Biochemist: The target is a YopX family protein from Carnobacterium maltaromaticum: MREIKFRGKNNEGSWRYGLLTFIFNRYAIAHVENENTVDLIEKESIGQYTGLLDKELNEIYEDDLLDVDYPNGTFLAKVVYELGSFHIVAVKGSIIDYFPKNWNDNVLGLTALHWEQDCTDGNAIDSVKIVGNIHENTSLLEAVE

The starting binder is an antibody Fv: VH: QVQLVQSGAELKKPGSSVKVSCKASGYTFTDAYMNWVKQAPGQGLEWIGRIDPKNDETHYNQDFKDKATLTVDKSTNTAYMELSSLRSEDTAVYYCARETLPPKFDWGQGTLVTVSS VL: DIQMTQSPSTLSASVGDRVTITCKASENVRGFLSWYQQKPGKAPKLLIYGASKLKTGVPSRFSGSGSGTDFTLTISSLQPDDFATYYCGQSDDFPLTFGQGTKVEVK

The predicted pose of the binder on its target:
Amino acid sequence: MREIKFRGKNNEGSWRYGLLTFIFNRYAIAHVENENTVDLIEKESIGQYTGLLDKELNEIYEDDLLDVDYPNGTFLAKVVYELGSFHIVAVKGSIIDYFPKNWNDNVLGLTALHWEQDCTDGNAIDSVKIVGNIHENTSLLEAVE
Amino acid sequence: QVQLVQSGAELKKPGSSVKVSCKASGYTFTDAYMNWVKQAPGQGLEWIGRIDPKNDETHYNQDFKDKATLTVDKSTNTAYMELSSLRSEDTAVYYCARETLPPKFDWGQGTLVTVSS
Amino acid sequence: DIQMTQSPSTLSASVGDRVTITCKASENVRGFLSWYQQKPGKAPKLLIYGASKLKTGVPSRFSGSGSGTDFTLTISSLQPDDFATYYCGQSDDFPLTFGQGTKVEVK
């Protein structure tokens, strides 16, 4: 069974990790080990765990920024969730700039990157490294026009 | 583990048709393109075409657009190539090949099609 | 169409030799170049993709280099299992095209 968990920033800017809940008109993180405590979080900072790890075994969350090592070059990408799946979008330019000319798909799924790892059952993706997220790393985003 | 298992060798008469199958396992069938490649006896590799199992979109080598038809059956994870109006120059080993990003092929074992009167 | 030209067409070598095979594309294919090994009666086997990325399980004596139009497959110390025909293939643009092959045979 895939692990279901979320993150969010509290009002002090600290990340909290656990189960997402909504109580008294506020979003919060609840903890499996201590269900009587919740951390109130900023709605816009909420991100889901993808179930996948980067090459250093760090957990990849929605809205993370990744360096992606690809044959046509290394590029910066953002993790997004749309229509039932996690995929990446290039932060600068288009993802198509890093695909072959004959490739019809303009979306690169995180699971597709994982499947490139032949015979490995782990959750790590060898071609990616987390370098930040969109909520904290605005200097990385400034490279985008 | 990715496996592509092709149908057995075929002996055909000129003017007939043949349908070669390629059964895929070990991955999500709709997450990769399926290519077909011809290798005539003693010769190199010639790309025939590619099908996207997700939406049935095909692209053909111009040399094969009136010869080959590519289809898939998602319920059985099987790709098919049909060759029509067979002639002696169609005698070859035909491979299916799974293609994923970054672009690379995983090959089936090949199917010998022999066209003889 | 992007023409792929391999050199040499045939290469005679001994066990232990350093072997170099070149592949030249008629147009820039960037890094979307793969190398395949084929033995008689067998399907091609992927060695190198993305010009230089070694497929998992392929011996480290195989290496690939190049970008754009000029690519090289190198076998640093030829082994008995390496006598085979080698193909390059580009996957940047339609139609997908292969080099004509390089047969590596016993000297």

Where does it sit?

Structural biologist: Mainly on the target's Phe99–Asn104 loop and nearby Tyr70–Asn72. H: and L: mark the antibody's heavy and light chains, each numbered sequentially; target residues have no prefix. All structures and binding outcomes here are computed, not measured.

Biochemist: The first trial is H:Pro103Tyr, in CDR-H3, where proline packs on Pro100. Is predicted binding enhanced?

Structural biologist: No, essentially unaltered. Tyrosine adds Pro71, Trp103 and a hydrogen bond to Tyr98's backbone, but the H:Lys104–Glu116 salt bridge goes, perhaps offsetting the gain.

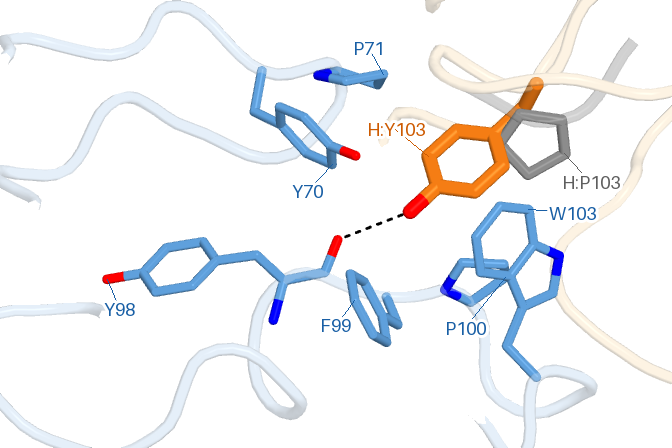
H:Pro103Tyr near Pro71, Tyr98, Pro100 and Trp103, with the old side chain gray, the new orange and target residues blue. Throughout, dashed lines are the polar contacts of just the one model drawn; the text goes by what most predictions agree on, which may be fewer bonds.

Biochemist: In CDR-H1, H:Tyr33 rests on Trp103 and hydrogen-bonds to Asn104's backbone. Can H:Tyr33Phe be regarded as beneficial?

Structural biologist: No, it is predicted to be inconsequential. The ring still meets Trp103, suggesting the hydroxyl is dispensable.

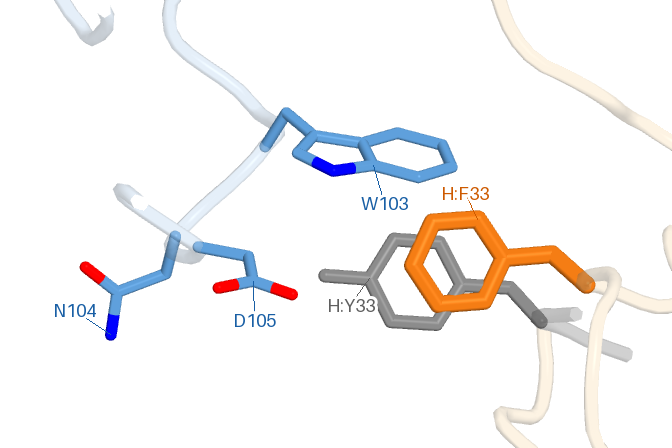
H:Tyr33Phe beside Trp103, Asn104 and Asp105.

Biochemist: L:Arg30, in CDR-L1, hydrogen-bonds to the backbones of Asp97 and Phe99. Does L:Arg30Asp strengthen binding?

Structural biologist: Yes, in the prediction, and it becomes the running best. Aspartate only grazes Asn72, while H:Pro102, H:Lys104 and L:Tyr49 pick up Trp115. The benefit may be indirect, or reflect removing a positive charge near Lys101.

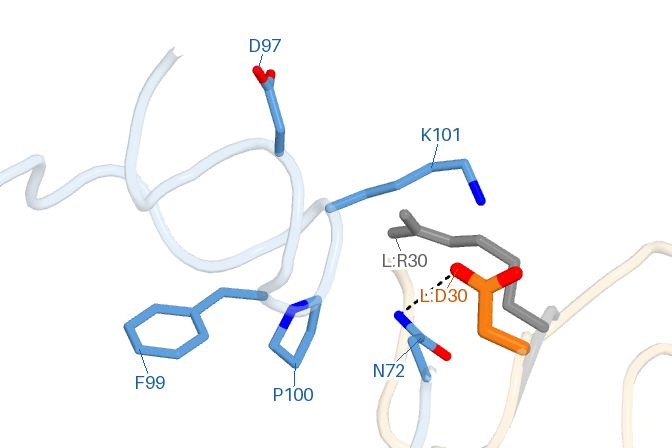
L:Arg30Asp with Asn72, Asp97, Phe99 and Lys101.

Biochemist: H:Thr100, in CDR-H3, now just brushes Trp115. Is binding enhanced by H:Thr100Phe?

Structural biologist: No, modelled binding is essentially unaltered. The ring skims His114, Trp115 and Gln117, apparently finding nowhere to settle.

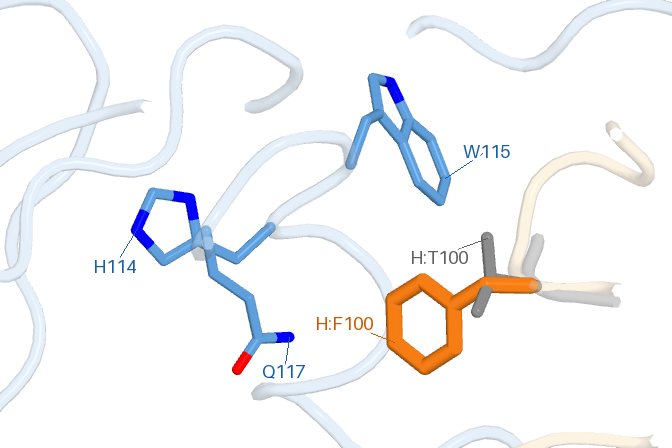
H:Thr100Phe near His114, Trp115 and Gln117.

Biochemist: Its neighbor H:Leu101 lies against Trp103. Is H:Leu101Phe beneficial?

Structural biologist: Yes, it is predicted to be, and the running best now carries it alongside L:Arg30Asp. The pose shifts, and phenylalanine nestles among Val68, Phe75, Tyr98, Phe99, Trp103 and Leu108, while its backbone hydrogen-bonds to Ala112's. H:Asp31 also gains a hydrogen bond to Thr111. The larger, flat ring probably fills this hydrophobic pocket better than leucine, outweighing the contacts H:Pro102 loses with Tyr70, Pro71 and Trp115.

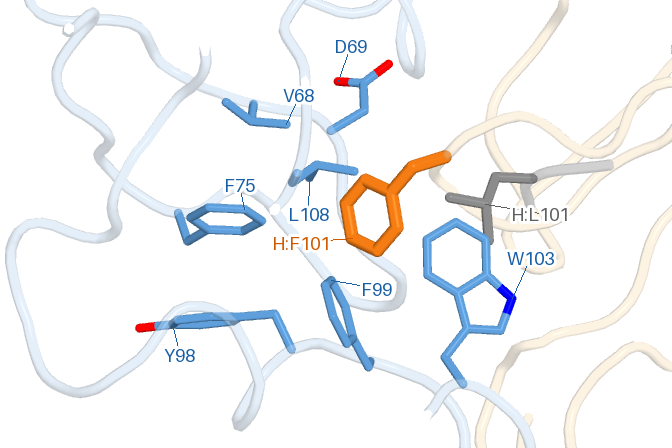
H:Leu101Phe among Val68, Phe75, Tyr98, Phe99, Trp103 and Leu108.

Biochemist: L:Asp30 has no stable target contact in this pose. Does the reversal, L:Asp30Arg, strengthen binding?

Structural biologist: No, computed binding stays about the same. Arginine regains Phe99's backbone, while L:Asp92 loses its salt bridge to Lys101. Aspartate is kept, but its earlier advantage seems to depend on context.

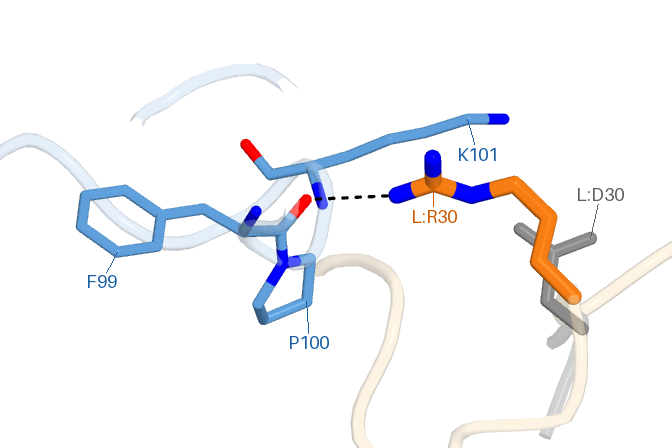
L:Asp30Arg beside Phe99, Pro100 and Lys101.

Biochemist: H:Gly26, in CDR-H1, makes glancing contact with His114. Is binding enhanced by H:Gly26Leu?

Structural biologist: No, it is predicted to be essentially unaltered. Leucine finds no lasting partner, so this position is probably too peripheral to matter.

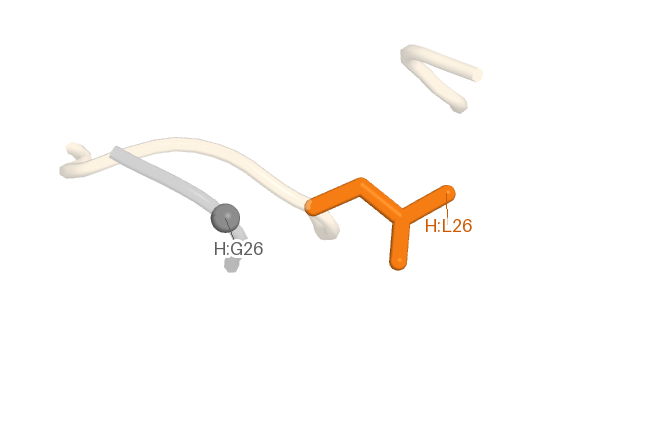
H:Gly26Leu, with no target residue close enough to draw.

Biochemist: In CDR-L2, L:Lys53 lies along Asp69 and Gly73, hydrogen-bonding to the latter's backbone. Can L:Lys53Tyr be considered beneficial?

Structural biologist: No, it is predicted to be detrimental. Tyrosine meets Pro71 and Trp115 instead, the pose moves, and H:Phe101 loses Phe75. A flexible, positive side chain likely suits acidic Asp69 and the exposed backbone better than a ring.

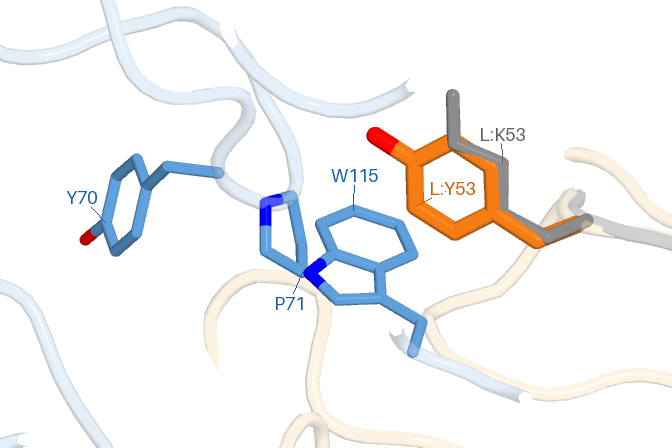
L:Lys53Tyr near Tyr70, Pro71 and Trp115, with the old binder overlaid on the new pose.

Biochemist: L:Phe32, in CDR-L1, covers Tyr70, Pro71, Phe99 and Pro100. Does L:Phe32Leu strengthen binding?

Structural biologist: No, predicted binding gets weaker. Leucine keeps the prolines but loses both aromatic partners, so spanning this patch probably takes a broad ring.

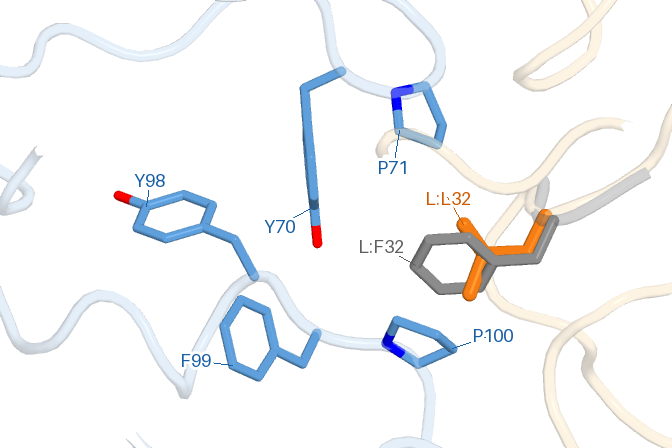
L:Phe32Leu with Tyr70, Pro71, Phe99 and Pro100.

Biochemist: L:Ser91, in CDR-L3, hydrogen-bonds to Asn102 through its backbone. Is binding enhanced by L:Ser91Asp?

Structural biologist: No, it is diminished in the model. Aspartate also hydrogen-bonds to Asn102, but the pose shifts, breaking the H:Asp31–Thr111 and H:Phe101–Phe75 contacts. A larger, charged group may be hard to accommodate here.

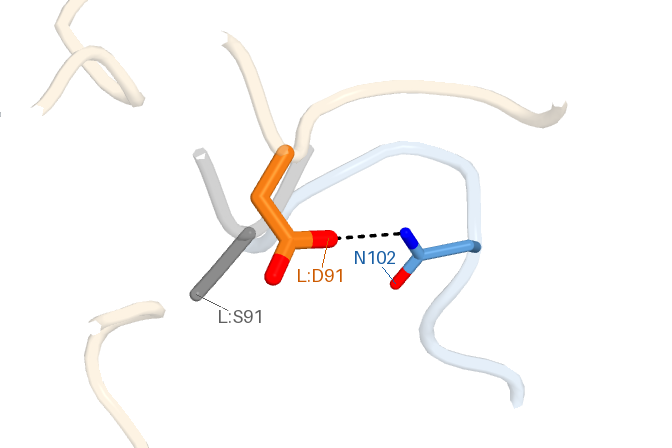
L:Ser91Asp beside Asn102.

Biochemist: H:Thr100 packs on Trp115 in the running best. Is H:Thr100Phe beneficial in this setting?

Structural biologist: No, here it is predicted to be detrimental. The ring moves onto Ala112, the pose changes, and H:Phe101 loses its backbone bond to that residue. Bulk that was tolerated when this position was loosely engaged now seems to disturb its neighbor.

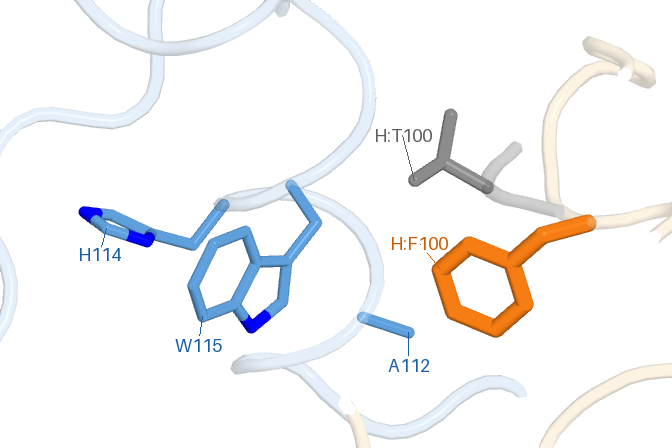
H:Thr100Phe near Ala112, His114 and Trp115.

Biochemist: L:Lys55, in CDR-L2, leans on Trp115 and forms a salt bridge with Asp126. Does L:Lys55Phe strengthen binding?

Structural biologist: No, it is expected to weaken binding. Phenylalanine gives up both partners for Glu116. Lysine probably fits because it offers a hydrocarbon stem to tryptophan and a positive tip to aspartate.

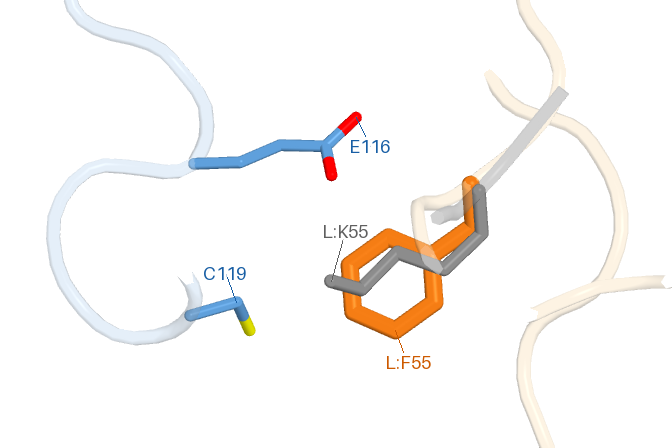
L:Lys55Phe near Glu116 and Cys119, with the old binder overlaid on the new pose.

Biochemist: H:Pro103 now sits against Pro100 and Trp103. Is binding enhanced by H:Pro103Gly?

Structural biologist: No, predicted binding is greatly diminished. Glycine holds no steady contact, the pose shifts, and the H:Arg50–Asn102 and H:Asp31–Thr111 hydrogen bonds go. Extra flexibility may hurt, but tyrosine was tolerated in the starting design, which suggests that having a side chain to pack matters more than proline itself.

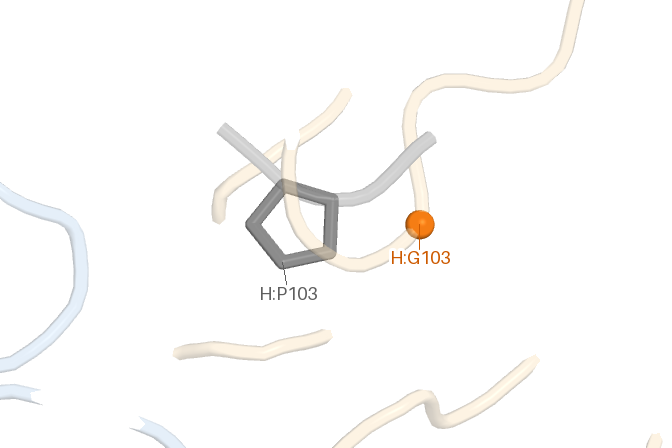
H:Pro103Gly, with the old binder overlaid on the new pose and no target residue close enough to draw.

Biochemist: L:Leu96, in CDR-L3, is only lightly in contact with Asn102. Can L:Leu96Val be regarded as beneficial?

Structural biologist: No, the prediction makes it detrimental. Valine touches Asn102 just as lightly, yet the pose moves and H:Arg50 loses a hydrogen bond to Asn102. The residue's own target contacts don't explain this.

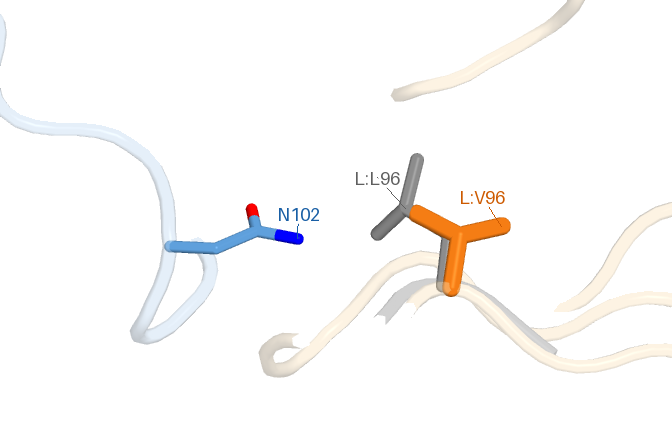
L:Leu96Val beside Asn102, with the old binder overlaid on the new pose.

Biochemist: Which design is best overall?

Structural biologist: The one carrying L:Arg30Asp and H:Leu101Phe. Its predicted binding is far better than the starting design's, though the modelled interface is only moderately certain. Its sequence is: VH: QVQLVQSGAELKKPGSSVKVSCKASGYTFTDAYMNWVKQAPGQGLEWIGRIDPKNDETHYNQDFKDKATLTVDKSTNTAYMELSSLRSEDTAVYYCARETFPPKFDWGQGTLVTVSS VL: DIQMTQSPSTLSASVGDRVTITCKASENVDGFLSWYQQKPGKAPKLLIYGASKLKTGVPSRFSGSGSGTDFTLTISSLQPDDFATYYCGQSDDFPLTFGQGTKVEVK

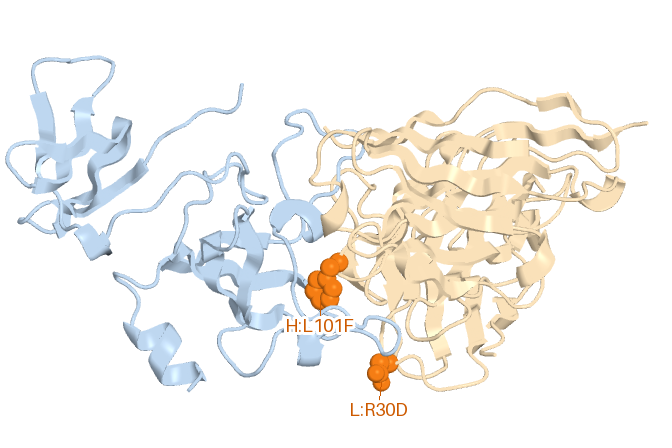
The final complex, target pale blue and binder pale orange, with the changed side chains as orange spheres.

Biochemist: So what does this target want from a binder?

Structural biologist: The predictions favor an aromatic ring at H:101 in the pocket lined by Phe75, Tyr98, Phe99 and Trp103, and another at L:32 across Tyr70, Pro71, Phe99 and Pro100. H:103 needs a side chain that packs on Pro100. Around this core, they favor lysines at L:53 and L:55 facing Asp69 and Asp126, compact threonine at H:100, and serine at L:91 and leucine at L:96 beside Asn102. H:26, the H:33 hydroxyl and, once H:Phe101 is present, the charge at L:30 appear to matter little. They argue against trading those lysines for rings, adding bulk at H:100 or a negative charge at L:91, trimming L:32 or L:96, and above all putting glycine at H:103.